Interviewer: The target is a KOW domain-containing protein from Planctomycetota: MTAYETKMESCFVALLQLEYVSMPLLPEEPDIFPANLLETVSVEAPWWAIYTRSRQEKALMRQLRQAEIAHYGPIIERRYRSPAGRLRKSYSPLFANYVFLQGDEEARYQAVCSGCVSRCVPVTQTDLLITDLRQVHALIGTGESLAPESRIEPGDIVRIKNGQFAGYEGRVIRREHEIRLVVDVRFMNQGVSVELDDCQMEVIGKIPAS

The starting design is a 63-residue minibinder: DEYEETAKAYEALFKEFNRKLDEHDKAGSKENIRIDEPSGTYYFTAKQLNRLIDLIIYMLDLL

Co-folded model of the target and the binder:
Amino acid sequence: MTAYETKMESCFVALLQLEYVSMPLLPEEPDIFPANLLETVSVEAPWWAIYTRSRQEKALMRQLRQAEIAHYGPIIERRYRSPAGRLRKSYSPLFANYVFLQGDEEARYQAVCSGCVSRCVPVTQTDLLITDLRQVHALIGTGESLAPESRIEPGDIVRIKNGQFAGYEGRVIRREHEIRLVVDVRFMNQGVSVELDDCQMEVIGKIPAS
Amino acid sequence: DEYEETAKAYEALFKEFNRKLDEHDKAGSKENIRIDEPSGTYYFTAKQLNRLIDLIIYMLDLL
Repeated sequence: MTAYETKMESCFVALLQLEYVSMPLLPEEPDIFPANLLETVSVEAPWWAIYTRSRQEKALMRQLRQAEIAHYGPIIERRYRSPAGRLRKSYSPLFANYVFLQGDEEARYQAVCSGCVSRCVPVTQTDLLITDLRQVHALIGTGESLAPESRIEPGDIVRIKNGQFAGYEGRVIRREHEIRLVVDVRFMNQGVSVELDDCQMEVIGKIPAS
Repeated sequence: DEYEETAKAYEALFKEFNRKLDEHDKAGSKENIRIDEPSGTYYFTAKQLNRLIDLIIYMLDLL
């Protein structure tokens, strides 16, 4: 048996063991530590954008949590349909290869020691990051169906005036048969959207044309 | 590295199991689905194979 066939066989055996015990899937792992990080952090507190090695965002967060180092790497549920039409769910980082670390140089150094990190970027506009992460975290916490949004286009920025998303600020886009609110993380030039019911909104700004 | 090898192995199983389940669904078969592995020959209902596919997604999410 080749090394490749041995790896596939060991993975297959692991699946059989999980299926045999008929156990439910494990609970979703936390993507933030401490749980109240975004509610308590000072706007002047230092932050780092940690760029991880491929597929190691969750491994990094496990190590950071064990070391009690403050961090947030948003995880979203993605739904897709198999070729045969079966609905499937997966849980993946909203921002591939990124985990936001809240801490000083010592915390950054501990993160690097994990072996999961490729590079670190200090966040200079921490007040903007915290504002954006608060909205993303709250939106994920609603349990609504979300979609990642990888491009910011020129247009209006609105504040939602009523309904379940009252107080949120973001862009409004139209997708197929629905209107969506997009909440961006400006540091990433990326964000997440949710379907928006009929509601009142106020234009509060603009994203300028490039 | 070891993360990438494990991911590739699960992705390969994902592709093969989906192919088998899609073929079964298209044929409208009521028979169990045969999977051949070095450890042996296995027969799964469509429900069982579908759960194995969901477990693969779960394992990939844990990496």

Where do they meet?

Designer: The binder's two helices and short strands cover a helical patch of the target that includes M8, C11, F12 and L15. Around it lie the target's acidic E9 and E19 and basic R55, R86 and R88. All structures and binding outcomes here are computed, not measured.

Interviewer: The first round mutates the binder with L21->T and D54->Y. L21 rests against target R86, and D54 forms a salt bridge with target R88. Does it bind more or less avidly?

Designer: Far less avidly, the prediction says, so the starting design remains the incumbent, our best so far. No reliable bound arrangement emerges. Losing either the packing or the charge pair could be responsible.

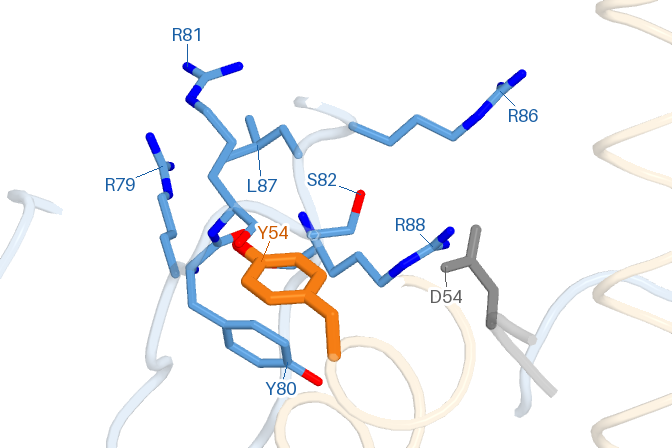
D54->Y is laid onto the earlier design's pose near target R86 and R88, with the old side chain gray, the new one orange and target residues blue. The close-ups each come from a single predicted structure, whose polar contacts are dashed; only those that persist from model to model count as bonds in the text.

Interviewer: Binder L62 hydrogen-bonds through its backbone to target R62. Does L62->I hurt binding?

Designer: Yes, it hurts predicted binding, and the pose becomes uncertain. Isoleucine branches next to the backbone, which may suit this helix end poorly.

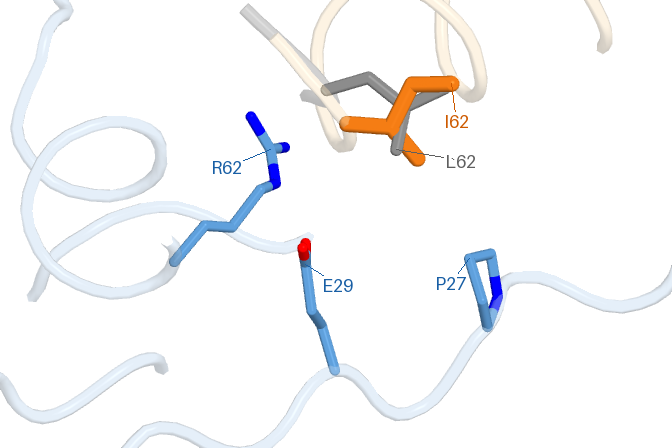
L62->I is shown with target P27, E29 and R62.

Interviewer: Binder N18 only grazes target R88. Does N18->D enhance binding?

Designer: Yes, it enhances predicted binding and joins the incumbent. D18 hydrogen-bonds to target S82 and the backbone of A84, and nestles against A84. A carboxylate probably accepts these bonds better than the amide. Elsewhere, binder R51 gains a salt bridge to target E19.

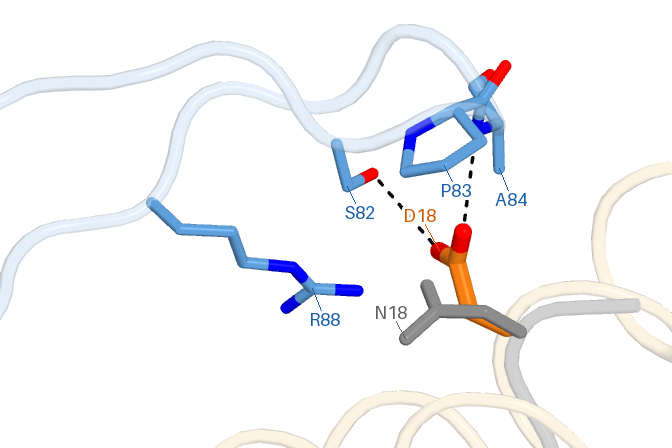
N18->D is shown with target S82, P83, A84 and R88.

Interviewer: Binder N50, on the second helix, hydrogen-bonds to target R88. After N50->E, is binding tighter or weaker?

Designer: Weaker, as modelled, although E50 forms salt bridges with target R86 and R88. The contacts don't explain the loss; perhaps glutamate's extra length is awkward here.

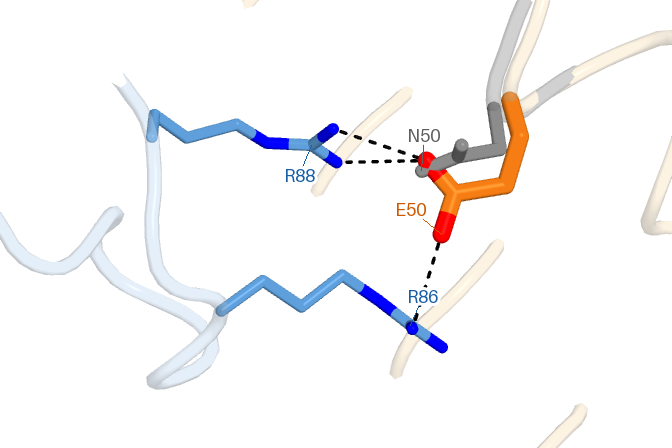
N50->E is shown with target R86 and R88.

Interviewer: Binder L52 lies against target L15 and E19. Does L52->E hurt?

Designer: Yes, it is predicted to. The contact with L15 disappears, a negative charge sits beside E19, and binder R51 loses its bridge to that residue. Repulsion and lost hydrophobic packing probably both contribute.

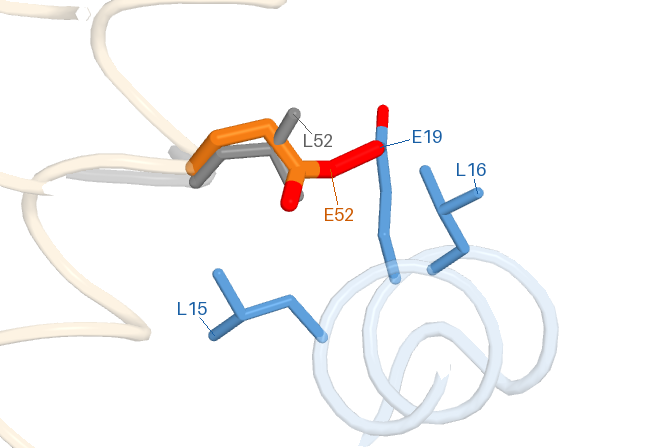
L52->E is shown with target L15, L16 and E19.

Interviewer: Binder D18 holds target S82 and A84, while binder F44 covers target F12 and L16. Does D18->H with F44->M enhance binding?

Designer: No, predicted binding falls sharply, with no dependable pose. Histidine may break the hydrogen bonds, or methionine may replace the aromatic ring poorly.

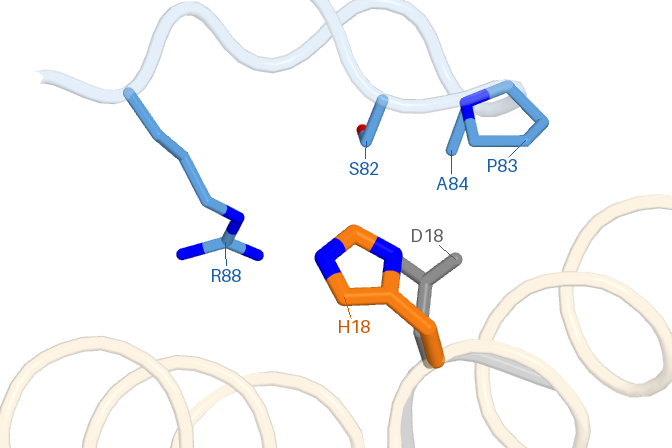
D18->H is shown with target S82, P83 and A84.

Interviewer: Binder L21 still leans on target R86. After L21->V alone, does the design bind more or less avidly?

Designer: Much less avidly, by the prediction, and its placement is unclear. Valine is shorter and less comfortable in a helix, so it may fail to reach the arginine's hydrocarbon stem. The earlier threonine shares both drawbacks.

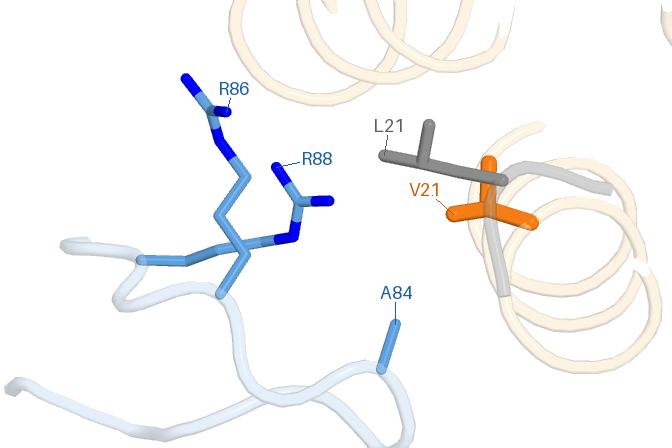
L21->V is shown with target A84, R86 and R88.

Interviewer: Binder L13 sits among target M8, C11 and F12. Binder R51 pairs with target E19 and bonds to the backbone of target M23. Do L13->V and R51->A hurt?

Designer: Yes, predicted binding suffers badly, and no convincing complex forms. Both side chains shrink, plausibly costing hydrophobic packing and a salt bridge, but their effects can't be separated.

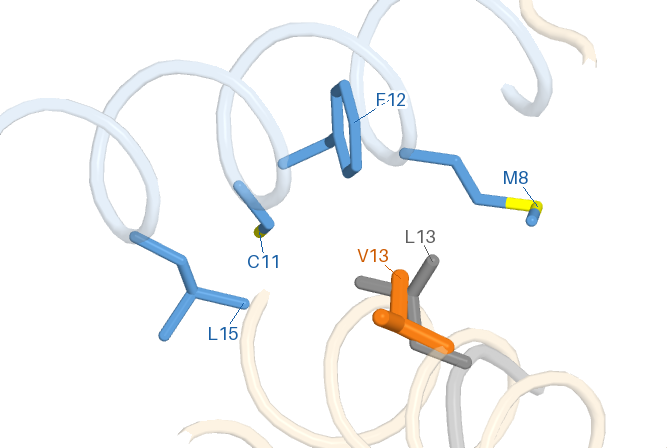
L13->V is shown with target M8, C11, F12 and L15.

Interviewer: The binder's terminal L63 just brushes target R55, K58 and R62. Does L63->E enhance binding?

Designer: No, it greatly reduces computed binding and leaves the pose unresolved. An acid looks reasonable near those basic residues, and the contacts don't explain the result.

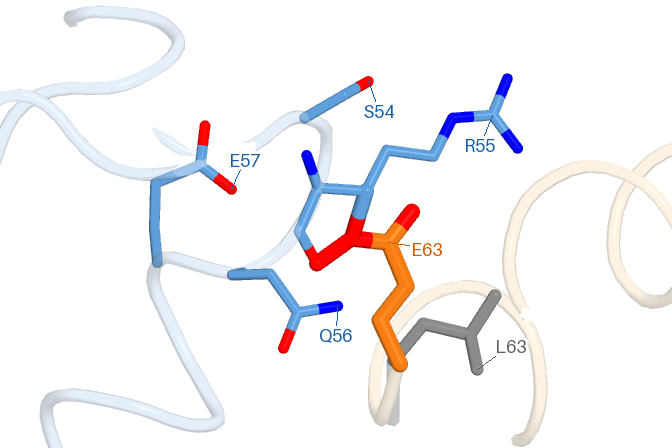
L63->E is shown with target S54, R55, Q56 and E57.

Interviewer: Binder D18 bonds to target S82 and A84, and binder E37 touches target F12 close to the acidic E9. After D18->F and E37->Q, is binding stronger or weaker?

Designer: Far weaker in the prediction, without a trustworthy pose. Phenylalanine cannot make aspartate's hydrogen bonds, which is a likely cause, though the glutamine may contribute.

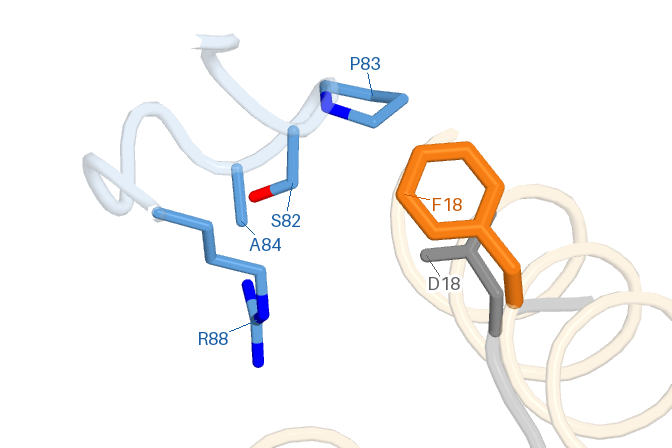
D18->F is shown with target S82, P83 and A84.

Interviewer: Binder R51 engages target E19 and the backbone of M23. Does R51->V by itself hurt?

Designer: Yes, modelled binding drops. V51 touches target Y20 instead, which apparently doesn't make up for the salt bridge and hydrogen bond.

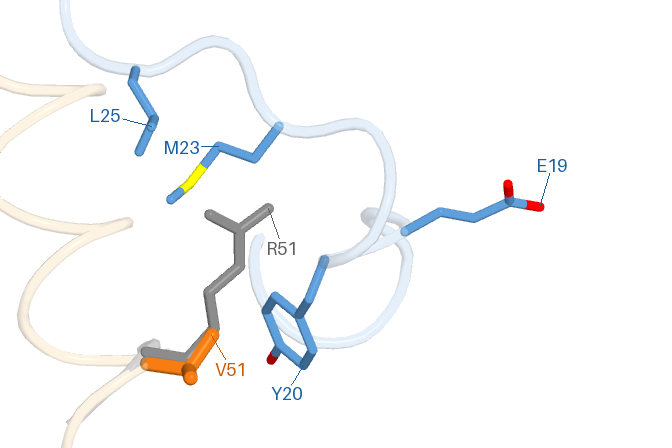
R51->V is shown with target E19, Y20 and M23.

Interviewer: Binder E37 sits by target E9 and F12, and binder I53 rests on target R88. Does E37->M with I53->H enhance binding?

Designer: Yes, predicted binding improves greatly, and both mutations join D18 in the incumbent. M37 fits against target M8 and F12, while H53 keeps the R88 contact and adds a hydrogen bond to it. Relief of repulsion from E9, extra packing and the new bond could all help, so neither mutation gets sole credit.

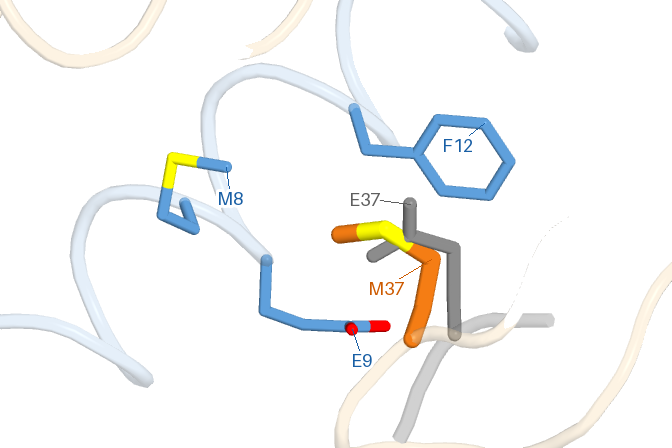
E37->M is shown with target M8, E9 and F12.

Interviewer: Binder K8 has no steady target contact, and binder N50 now hydrogen-bonds to target R86 and R88. After K8->E and N50->D, is binding more or less avid?

Designer: More avid, as computed, and both are carried forward. D50 forms salt bridges with both arginines, while E8 still has no steady partner. Aspartate may place the charge better than glutamate at 50, but the surrounding design has changed, and E8 could help through overall charge.

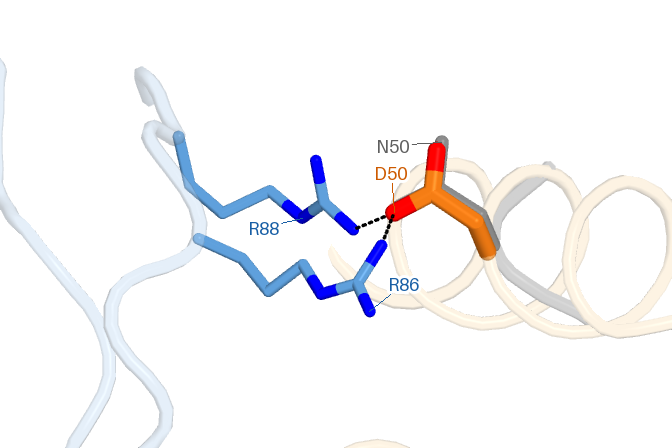
N50->D is shown with target R86 and R88.

Interviewer: Binder M37 contacts target M8 and F12, and binder H53 contacts target R86 and R88. Do M37->L and H53->L hurt?

Designer: Yes, they weaken predicted binding. L37 keeps only F12, and L53 touches only R88, without a hydrogen bond. Methionine's reach, histidine's polarity or both seem useful.

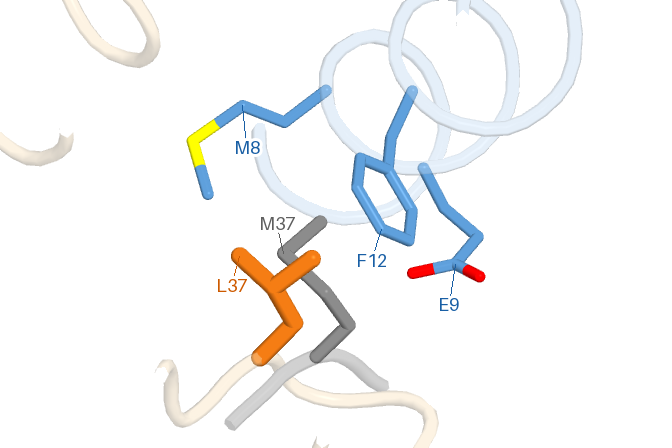
M37->L is shown with target M8, E9 and F12.

Interviewer: Binder A7 touches target R55, and binder M37 spans target M8 and F12. Does A7->D with M37->T enhance binding?

Designer: No, expected binding falls steeply. D7 gains a salt bridge to R55, but binder E4 loses its own. T37 hydrogen-bonds to target E9 and gives up M8. The new polar contacts may be a poor trade for what is lost.

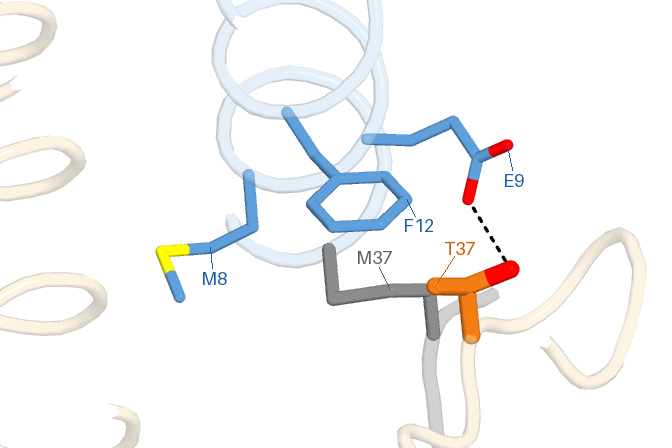
M37->T is shown with target M8, E9 and F12.

Interviewer: Binder Y58 lies against target L18 and L25 and hydrogen-bonds to the backbone of target L26. After Y58->I, is binding tighter or weaker?

Designer: Much weaker, by the prediction. I58 retains only L25, suggesting that this spot needs the ring's reach and its hydroxyl as well as hydrophobicity.

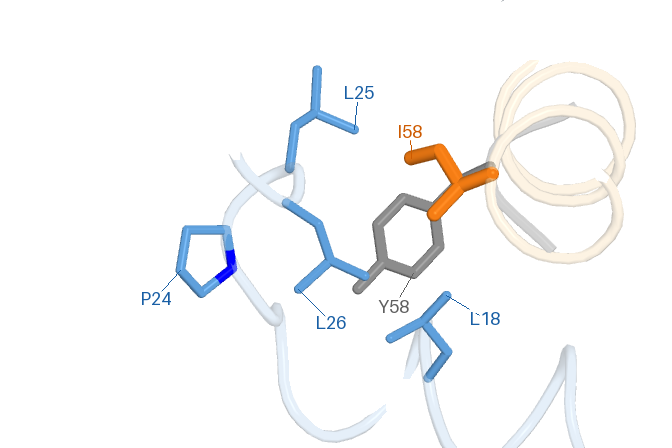
Y58->I is shown with target L18, L25 and L26.

Interviewer: Binder E11 pairs with target R55. Binder L62 touches target L26 and bonds through its backbone to target R62. Do E11->R and L62->A hurt?

Designer: Yes, the predicted loss is large. R11 puts a positive charge beside R55, and binder E4 loses its bridge there too. A62 keeps the backbone bond but loses L26. Repulsion and lost packing are both plausible causes.

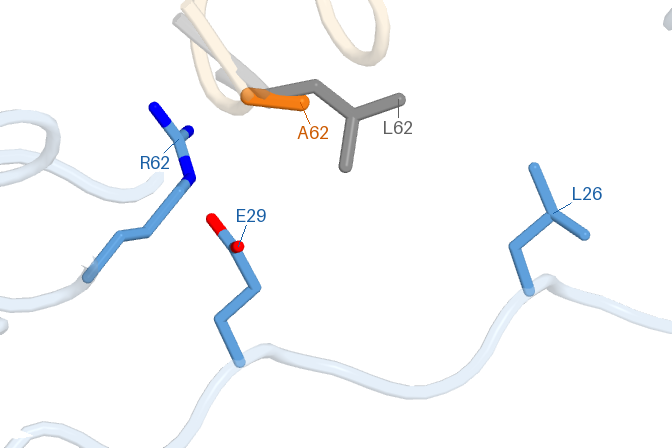
L62->A is shown with target L26, E29 and R62.

Interviewer: Binder P38, in a loop, touches target M1 and E5. Does P38->V enhance binding?

Designer: No, predicted binding is essentially unaltered, so the incumbent stays. V38 keeps both contacts and adds a backbone hydrogen bond to target E9. Either small hydrophobic residue seems to serve.

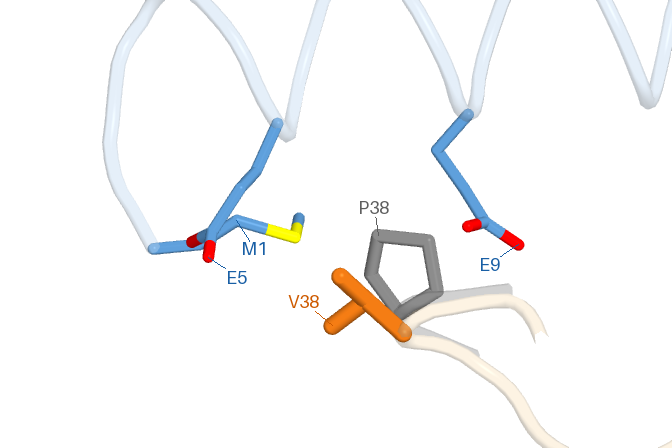
P38->V is shown with target M1, E5 and E9.

Interviewer: Which design is best overall?

Designer: The one carrying K8->E, N18->D, E37->M, N50->D and I53->H, predicted to bind far better than the start, with a confidently modelled interface: DEYEETAEAYEALFKEFDRKLDEHDKAGSKENIRIDMPSGTYYFTAKQLDRLHDLIIYMLDLL

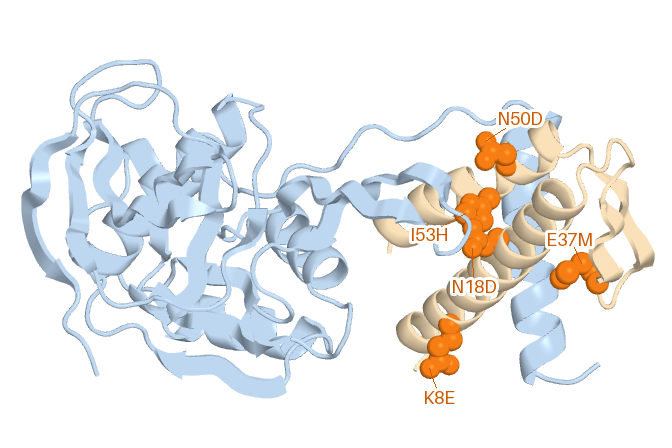
The final complex shows the target in pale blue and the binder in pale orange, with side chains that differ from the start as orange spheres.

Interviewer: What does this target want from a binder?

Designer: The predictions favor a hydrophobic center, with binder L13, M37, F44 and L52 covering the target helix from M8 to L16. They also favor leucine at binder positions 21, 62 and 63, and a tyrosine at 58 that reaches the backbone of target L26.

Around that center, they favor matched polar partners: binder D18 for target S82 and A84, binder R51 for target E19, binder E11 for target R55, and binder D50, H53 and D54 by the target's R86 and R88. Support for binder positions 11, 13, 37, 44, 53 and 54, and for aspartate at 50, comes from paired mutations and is less certain.

They disfavor like charges beside target E9, E19 or R55, and shorter or beta-branched replacements for the helical residues that pack against the target. An added salt bridge alone doesn't guarantee better predicted binding; the side chain carrying it apparently has to fit too.